# Antibody substitutions against PRTRC system protein C

A protein surface that mixes opposite charges with exposed backbone and small nonpolar patches poses an awkward chemical problem. Every polar group that a binder covers must give up water and needs a partner in return, while a charge that attracts one neighbour may repel the next. PRTRC system protein C from Deinococcus presented such a site, with a helical stretch carrying glutamate, lysine and arginine beside loops rich in proline and threonine.

The target, possibly a single domain of the protein, had this sequence: MITITTMPRTFRFKGQDLPDPNPSLTPKEVGKRYAHQFPELLSAEPLPPTVKNGVEVIEFKESFGTKG

The starting antibody Fv had these heavy and light variable domains: VH: EVQLVQSGAEVKKPGSSVKVSCKASGYTFKIEFVHWVRQAPGQSLEWIGYIESQIGVADYNQKFKNRATLTVDNPTNTAYMELSSLRSEDTAFYYCVNEEYVDEYWGQGTLVTVSS VL: DIQLTQSPSTLSASVGDRVTITCRASESVRLGFRNYLTWFQQKPGKAPKLLMYAASNLASGVPSRFSGSGSGTEFTLTISSLQPDDFATYYCQQHGGDDESFGQGTKVEVK

The two are predicted to dock like this:
């Protein structure tokens, strides 16, 4: 059975689209799921979501000027 | 068919440690994200933490971070939860949970009894 | 930490009844456009089963008589026509805070 009651979403980091790995997770949790590809996502802060063509888009903020 | 099979029930004394195993059966267990949750008899659920298997990163409920250790042995496709300094309050069913897209697969549970 | 309080703690009902269970959060579990609240069903001696995610989306294989609604701090799980298989304990869970946490449970039992 298919029931869709929330907007689908996608993620972005360093210009790449990252598919939603699990729709129940917060954006911060999603970052942790991608940490094997992007270790900086372990501590990344997601930017406020925007909407594009009916899809929630969440970008992860790149770190600037810090060590690790 | 996918099943998560946990190690058998354990009886432990206060102050000791327990290590519960969780092995996928019937397919390659892509141990991407495994949660551990416990439930004291007759009580609610309590999240212990999760582990991501490729780089071994674990995240813990603050309550458990000094006593719980989550690990994965990729060659054997087995996740482990170790809880040290056991107390009677740690008596509970312990579950592993494999995180999938819109589905979760739960192990059968492991009863750990802590009594003097 | 975000605390979840379910009401009622116990509910007596008959097959065919409409059942409503409430979960209230001490802080909002909404981030952006999504509510990070999950519902589980558990029968005695068994592991919990995922019912709903993101407040209102049915998990795979869950009958359409289950529905969820709410936003922010107040959520409901509704069973439109209770079936014998639905006598169980129901838990809400949140992801919105720093740690995951669960409500205390609502036991739905035969009247």
């Amino acid at each position: 059975m298919i029931t869709i009651t929330t907007m689908p979403r996608t993620f972005r980091f360093k210009g790449q689209d990252l598919p939603d790995p699990n729709p129940s997770l917060t954006p911060k949790e999603v970052g942790k799921r991608y940490a094997h590809q992007f270790p900086e996502l372990l501590s990344a802060e997601p930017l406020p979501p925007t909407v594009k063509n009916g899809v929630e888009v969440i970008e992860f903020k790149e770190s600037f000027g810090t060590k690790g | 068919e996918v099943q998560l099979v946990q190690s058998g029930a354990e009886v432990k004394k206060p102050g000791s440690s327990v290590k519960v195993s969780c092995k996928a059966s019937g397919y390659t267990f892509k141990i991407e994200f495994v949660h551990w949750v416990r439930q004291a008899p007759g009580q609610s659920l309590e999240w212990i933490g999760y582990i991501e298997s490729q780089i071994g990163v674990a995240d813990y409920n603050q309550k458990f971070k000094n006593r719980a250790t989550l690990t994965v042995d990729n060659p054997t496709n087995t996740a482990y939860m170790e809880l040290s300094s056991l107390r009677s309050e740690d008596t509970a069913f312990y579950y592993c949970v494999n995180e999938e897209y819109v589905d979760e697969y739960w192990g059968q549970g492991t009863l750990v009894t802590v009594s003097s | 930490d975000i605390q979840l309080t379910q009401s009622p703690s116990t509910l007596s009902a008959s097959v065919g009844d409409r059942v409503t269970i409430t979960c209230r959060a001490s802080e909002s579990v909404r981030l952006g456009f999504r509510n990070y609240l999950t519902w589980f069903q558990q029968k005695p001696g068994k592991a919990p089963k995922l019912l709903m995610y993101a407040a209102s989306n049915l998990a795979s294989g869950v009958p359409s008589r289950f529905s969820g609604s709410g936003s922010g701090t107040e959520f409901t799980l509704t069973i439109s026509s209770l079936q014998p298989d639905d006598f169980a304990t129901y838990y809400c869970q949140q992801h919105g805070g720093d740690d995951e946490s669960f409500g205390q449970g609502t036991k739905v039992e035969v009247k």

All structures and binding effects described here were inferred by computation, and none was observed in an experiment. Numbering is sequential along each chain rather than following an antibody convention. Antibody residues are marked heavy or light, and all others belong to the target. At each step, a script made substitutions in the running best, which was initially the starting design.

## Step 1: heavy Gln54Thr

Heavy Gln54, in CDR-H2, rested against the target's helical His36. With threonine there, the antibody was a poorer predicted binder, and the starting design was retained.

The shorter side chain only grazed His36. Distant contacts shifted too, including the loss of a hydrogen bond from light His95 to Glu29, so the cost may have reflected an altered pose as much as reduced reach.

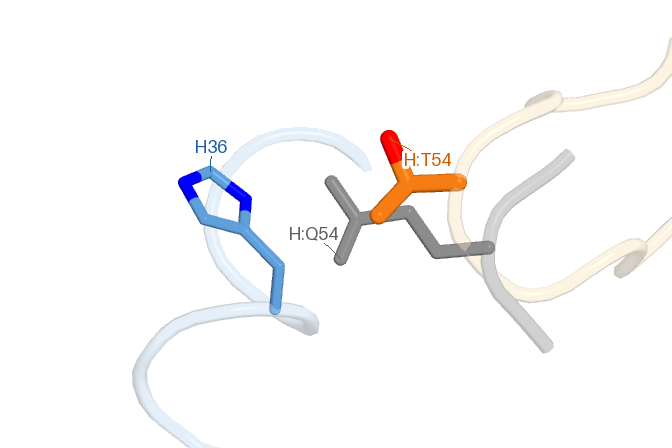
Heavy Gln54Thr is shown near His36, with the old binder laid onto the new pose, the old side chain gray, the new one orange and target residues blue. Only one of the repeated predictions is pictured each time, with dashes for its possible hydrogen bonds; the discussion ignores those that don't recur across predictions.

## Step 2: heavy Tyr50Phe and light Arg34Asn/Tyr53Phe/Asn57Lys

Heavy Tyr50 lay against Lys32 and Arg33 and hydrogen-bonded to the latter. Light Arg34, in CDR-L1, bonded to the backbone of Met7 and Pro23 and formed a salt bridge with Glu56, although it also pressed against the positive Arg9. Light Tyr53, a framework residue, covered Pro23 and Ser24, while light Asn57 bonded to Thr5 and Thr6.

The variant was about as good a predicted binder as the running best and was not adopted. Both phenylalanines preserved the ring contacts, and light Lys57 leaned on Thr6. Light Asn34 still bonded to the Met7 backbone and Glu56, so relief from repulsion by Arg9 may have offset the lost salt bridge.

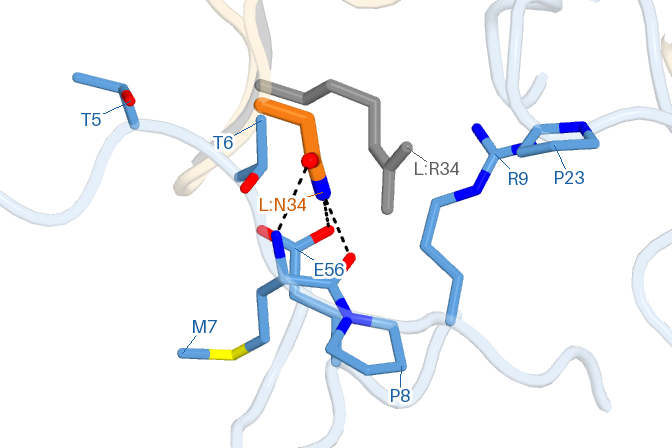
Light Arg34Asn is shown among Thr6, Met7, Arg9, Pro23 and Glu56.

## Step 3: light Leu31Asn/Tyr53Gln

Light Leu31 touched Thr26, and light Tyr53 lay over Pro23 and Ser24. Replacing both gave a poorer predicted binder, which was discarded.

Light Asn31 only brushed Pro49 and Glu56, and light Gln53 kept Ser24 but lost Pro23. The salt bridge from light Arg34 to Glu56 also disappeared. Aromatic faces stack well against proline, making the missing ring a plausible cause, although neither substitution was tested alone.

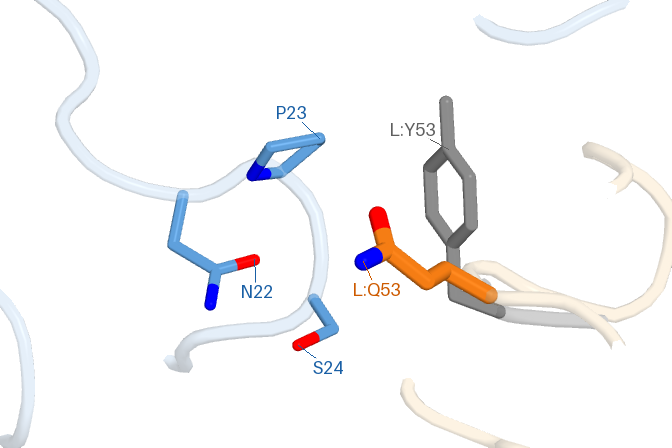
Light Tyr53Gln is shown beside Asn22, Pro23 and Ser24.

## Step 4: heavy Phe33Met/Tyr50Ser/Gln54Glu and light Ser56Arg

Heavy Phe33 and heavy Tyr50 both contacted Arg33, with the tyrosine also reaching Lys32. Heavy Gln54 met His36, and light Ser56 hydrogen-bonded to Thr5. This combination was a poorer predicted binder than the starting design, which stayed in place.

Heavy Met33 made only glancing contact with Glu29 and Lys32, and heavy Ser50 had no lasting partner. Heavy Glu54 stayed on His36, while light Arg56 lay against Ile4. A new salt bridge from heavy Glu32 to Arg33 apparently failed to compensate for losing the aromatic contacts and hydrogen bonds.

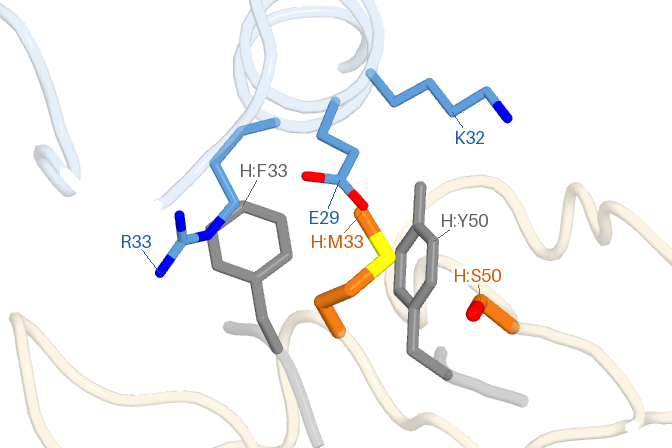
Heavy Phe33Met/Tyr50Ser is shown with Glu29, Lys32 and Arg33.

## Step 5: light Gly96Leu/Glu100Pro

In CDR-L3, light Gly96 scarcely reached Thr26, and light Glu100 sat near the similarly negative Glu29. The pair of substitutions produced a better predicted binder and became the running best.

Light Leu96 still only skimmed Thr26, light Pro100 made no persistent target contact, and light Leu31 moved from Thr26 to Pro27. Removing the repulsion between glutamates was a likely benefit. Exchanging glycine and introducing proline may also have stiffened the loop.

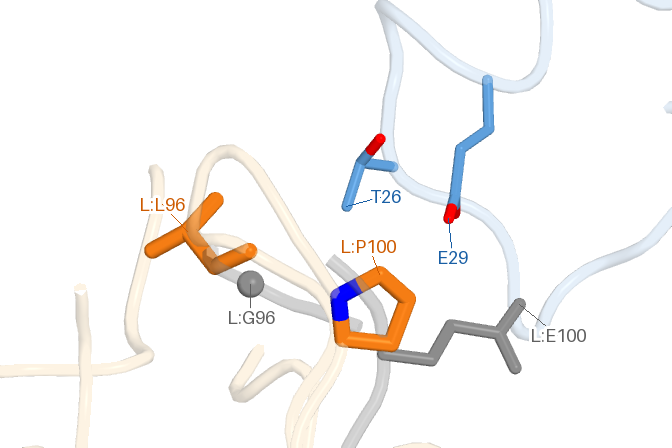
Light Gly96Leu/Glu100Pro is shown near Thr26 and Glu29.

## Step 6: heavy Phe33Asp/Val102Ile and light Phe33Asn/Arg34Gln

Heavy Phe33 contacted Arg33, and heavy Val102 touched Pro23. Light Phe33 lay against Val51 and Glu56, while light Arg34 linked Met7, Pro23 and Glu56. A far poorer predicted binder resulted, and the step 5 design stood.

Heavy Asp33 gained a salt bridge to Arg33, but heavy Glu99 lost its own. Heavy Ile102 stayed on Pro23. Light Asn33 bonded to Glu56 but left Val51, and light Gln34 retained only the Pro23 backbone bond. The new polar contacts probably could not repay the loss of nonpolar burial and of the wider CDR-L1 network.

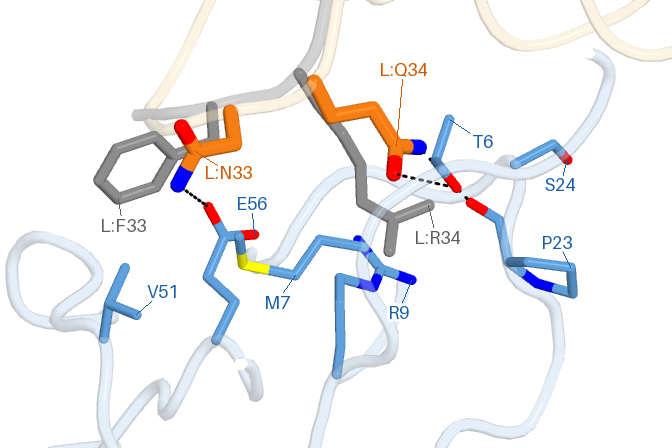
Light Phe33Asn/Arg34Gln is shown with Met7, Arg9, Pro23, Val51 and Glu56.

## Step 7: heavy Glu100Tyr and light Leu96Gly

Heavy Glu100, in CDR-H3, had no regular target partner, and light Leu96 made marginal contact with Thr26. The variant was a poorer predicted binder and was set aside.

Neither new residue engaged the target consistently, yet neighbouring heavy Tyr101 lost its contacts with Pro21, Asn22 and Pro23. This suggested an indirect effect on loop shape. Because the heavy chain changed too, the reversion to glycine did not establish the value of light Leu96.

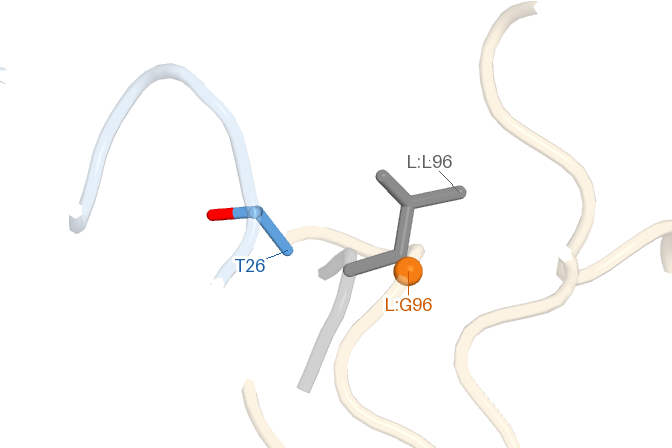
Light Leu96Gly is shown near Thr26.

## Step 8: heavy Asp59Leu and light Arg34Val/Tyr53Asp/Leu96Ile

Heavy Asp59 and light Arg34 formed salt bridges with Lys32 and Glu56, respectively. Light Tyr53 covered Pro23 and Ser24, and light Leu96 grazed Thr26. Together the substitutions made a far poorer predicted binder, leaving the running best unchanged.

The complex could not be modelled reliably, so new contacts could not be assigned. Taking away charge partners while placing a carboxylate where a ring had covered proline plausibly undermined several parts of the interface at once.

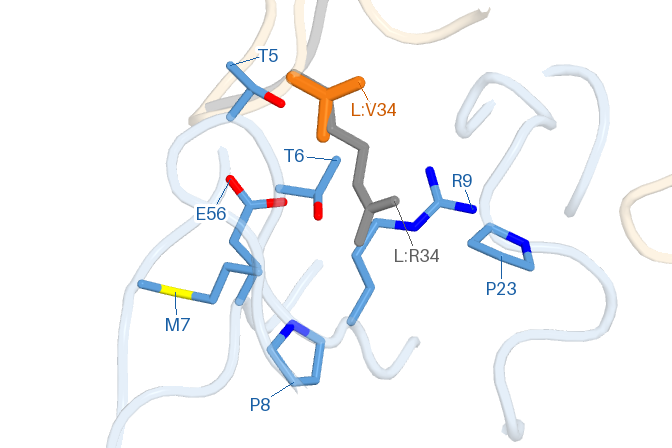
Light Arg34Val is shown with Thr6, Met7, Arg9, Pro23 and Glu56.

## Step 9: light His95Leu

Light His95, in CDR-L3, hydrogen-bonded to Glu29 and the Ser24 backbone and also touched Leu25. Leucine alone made the antibody a better predicted binder, and it was carried forward.

Light Leu95 simply rested against Ser24, and heavy Asp59 now lay near Glu29, an unfavorable pairing. The contacts therefore did not explain the gain. One possibility was that histidine's hydrogen bonds had not repaid the cost of removing its polar ring from water.

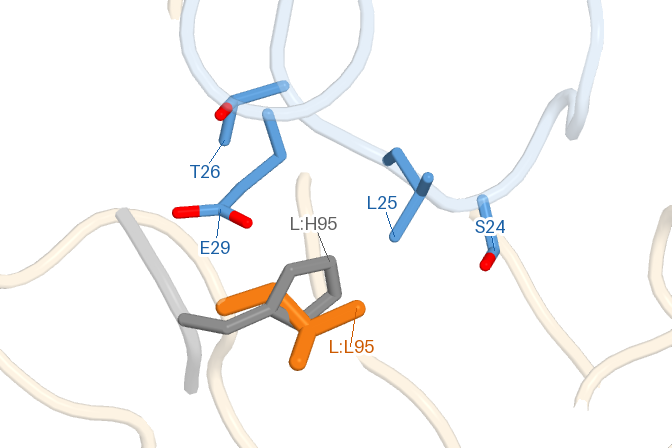
Light His95Leu is shown with Ser24, Leu25, Thr26 and Glu29.

## Step 10: heavy Gln54Thr

Heavy Gln54 still lay against His36 when threonine was tried in this newer background. The variant was neither a better nor a poorer predicted binder to any clear degree, and glutamine stayed.

This time threonine maintained the His36 contact. Comparison with step 1 suggested that a short side chain could serve here when the surrounding pose kept it within reach.

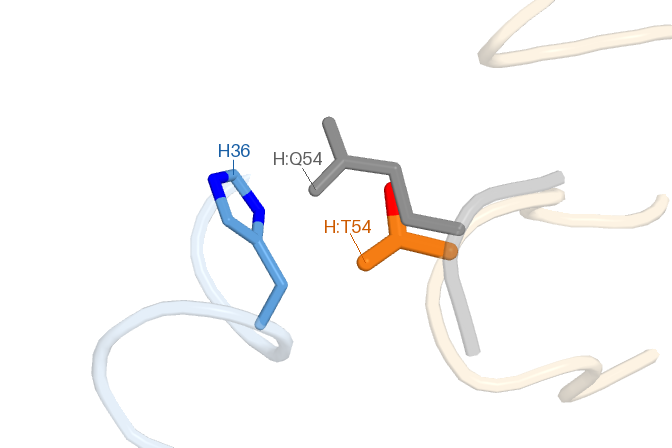
Heavy Gln54Thr is shown beside His36.

## Step 11: heavy Phe33Asp/Ile55Tyr/Tyr101Thr and light Asn57Leu

Heavy Phe33 met Arg33, heavy Ile55 contacted Ala35 and His36, and heavy Tyr101 lay along Pro21, Asn22 and Pro23. Light Asn57 hydrogen-bonded to Thr6. The variant proved a far poorer predicted binder and was dropped.

Heavy Asp33 paired with Arg33 and bonded to His36, while heavy Tyr55 shifted to Pro39 and Leu42. Heavy Thr101 kept only a backbone bond to Asn22, and light Leu57 touched Thr6 without bonding. Light Arg34 also lost its salt bridge. As in step 6, an added charge pair apparently could not offset widespread losses.

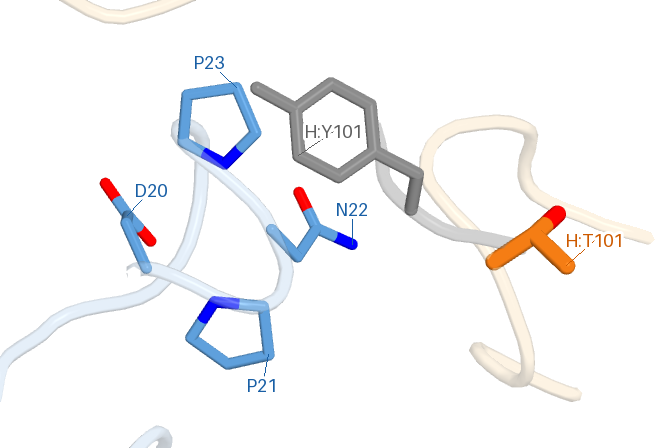
Heavy Tyr101Thr is shown alongside Asp20, Pro21, Asn22 and Pro23.

## Step 12: heavy Phe33Tyr and light Tyr36Trp/Ala54Glu/Leu95Phe

Heavy Phe33 contacted Arg33. Light Tyr36 bonded to Arg9 and lay against Leu25 and Thr26, light Ala54 brushed Thr6, and light Leu95 touched Ser24. With all four replaced, the antibody was a far poorer predicted binder, and the step 9 design remained.

No trustworthy arrangement of the complex emerged. Every replacement was larger, so crowding was a reasonable suspicion, as was loss of the tyrosine hydroxyl that could bond to Arg9.

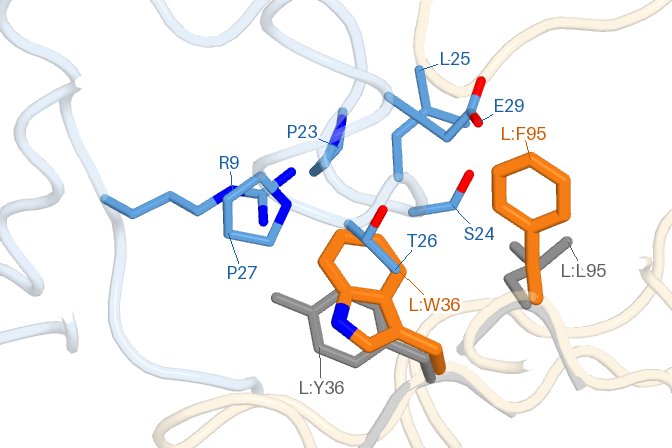
Light Tyr36Trp/Leu95Phe is shown near Arg9, Ser24, Leu25 and Thr26, with the variant laid onto the earlier design's pose.

## Step 13: heavy Tyr50Arg/Tyr101Met

Heavy Tyr50 lay against Lys32 and Arg33, and heavy Tyr101 covered the stretch from Pro21 to Pro23. This pair yielded a far poorer predicted binder and was not kept.

Heavy Arg50 formed a salt bridge with Glu29 but brought positive charge close to Lys32. Heavy Met101 retained Pro21 and the backbone bond to Asn22 while losing Pro23. Repulsion, reduced coverage of the loop, or both could have been responsible.

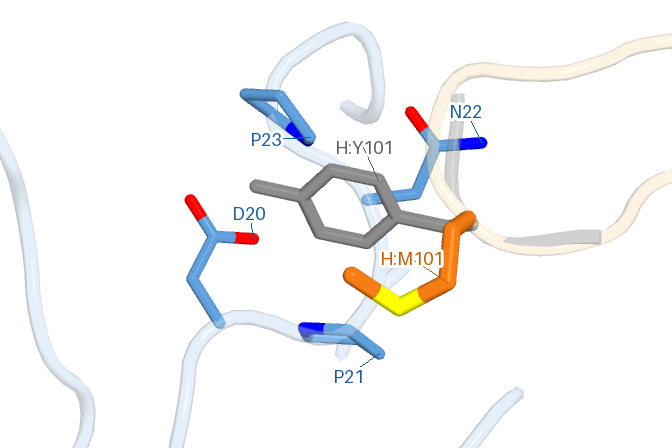
Heavy Tyr101Met is shown alongside Asp20, Pro21, Asn22 and Pro23.

## Step 14: heavy Tyr50Gln/Glu52Gly/Val57Tyr and light Leu31Glu

Heavy Tyr50 contacted Lys32 and Arg33, heavy Glu52 had no stable target partner, heavy Val57 touched Leu42, and light Leu31 met Pro27. The resulting antibody was a better predicted binder and took over as the running best.

Heavy Gln50 hydrogen-bonded to Glu29 without placing a charge beside Lys32. Heavy Tyr57 lay against Leu42, joined by heavy Ile55, which left Ala35. Heavy Gly52 stayed clear of the target, and light Glu31 hardly reached Pro27. A neutral partner for Glu29 and fuller burial of Leu42 were plausible gains, but no substitution could be credited separately.

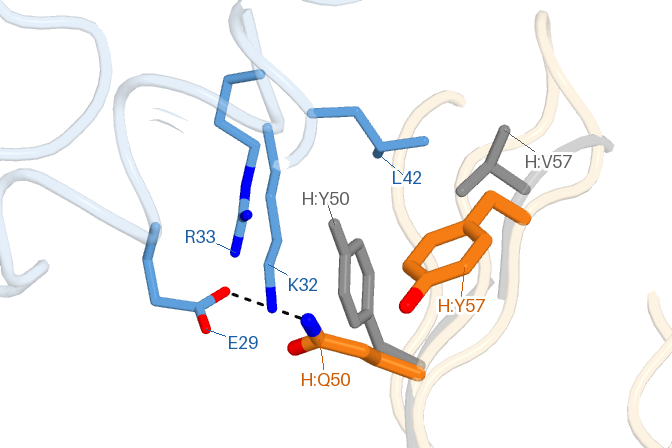
Heavy Tyr50Gln/Val57Tyr is shown with Glu29, Lys32, Arg33 and Leu42.

## Step 15: light Phe33Tyr/Tyr53Phe

Light Phe33 contacted Met7, Pro49, Val51 and Glu56, while light Tyr53 covered Pro23 and Ser24. Exchanging the ring types left an essentially equivalent predicted binder, so the step 14 design was retained.

Both new residues kept the same partners. In agreement with step 2, this suggested that the rings mattered more than the presence of a hydroxyl.

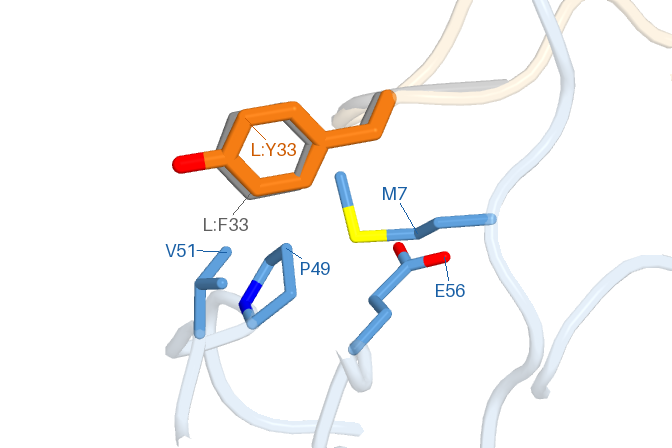
Light Phe33Tyr is shown among Met7, Pro49, Val51 and Glu56.

## Step 16: heavy Phe33Tyr/Tyr57Leu/Asp59Gln and light Leu95Glu

Heavy Phe33 touched Arg33, heavy Tyr57 touched Leu42, and light Leu95 touched Ser24. Heavy Asp59 paired with Lys32 while lying near Glu29. The combination was a far poorer predicted binder and was rejected.

The modelled placement was too uncertain to interpret. Removing the partner of Lys32 and introducing an acid near Glu29 were possible causes. Heavy Phe33Tyr had also appeared in step 12, but it was never isolated.

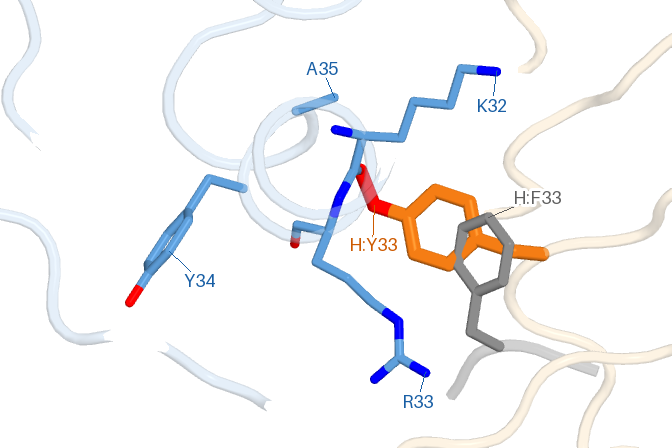
Heavy Phe33Tyr is shown near Lys32, Arg33, Tyr34 and Ala35.

## The resulting design

The best design overall came from step 14 and carried heavy Tyr50Gln/Glu52Gly/Val57Tyr and light Leu31Glu/His95Leu/Gly96Leu/Glu100Pro. It was a far better predicted binder than the starting antibody, with a confidently modelled interface.

Its sequences were: VH: EVQLVQSGAEVKKPGSSVKVSCKASGYTFKIEFVHWVRQAPGQSLEWIGQIGSQIGYADYNQKFKNRATLTVDNPTNTAYMELSSLRSEDTAFYYCVNEEYVDEYWGQGTLVTVSS VL: DIQLTQSPSTLSASVGDRVTITCRASESVREGFRNYLTWFQQKPGKAPKLLMYAASNLASGVPSRFSGSGSGTEFTLTISSLQPDDFATYYCQQLLGDDPSFGQGTKVEVK

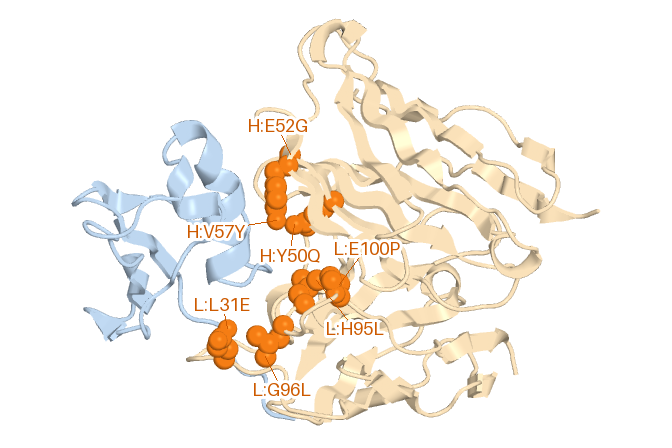
The final complex is shown with the target pale blue, the binder pale orange and side chains that differ from the start as orange spheres.

## What the predictions favored

On the target's helical side, the predictions favored heavy Phe33 and heavy Glu99 against Arg33, acidic heavy Asp59 opposite Lys32, and neutral heavy Gln50 bonding to Glu29. Heavy Gln54 and heavy Ile55 covered His36, with the isoleucine and heavy Tyr57 supplying nonpolar surface for Leu42.

Along the loops and strands, they favored aromatic rings at light 33, by Pro49 and Val51, and at light 53, over Pro23 beside heavy Val102. Light 34 appeared to need a hydrogen-bond donor able to reach both the Met7 backbone and Glu56. Light Tyr36 and light Asn57 supplied bonds to Arg9 and Thr6. The clearest single preference was for leucine over histidine at light 95.

The predictions disfavored combinations that put CDR-L3 acids near Glu29, placed positive charge beside Lys32, or enlarged several contact residues at once. Every variant replacing heavy Phe33, heavy Asp59 or heavy Tyr101 also fared worse, although always alongside other substitutions, and the tyrosine was not among the final contacts. Overall, the models favored keeping close nonpolar contacts and satisfying polar groups over adding salt bridges at their expense.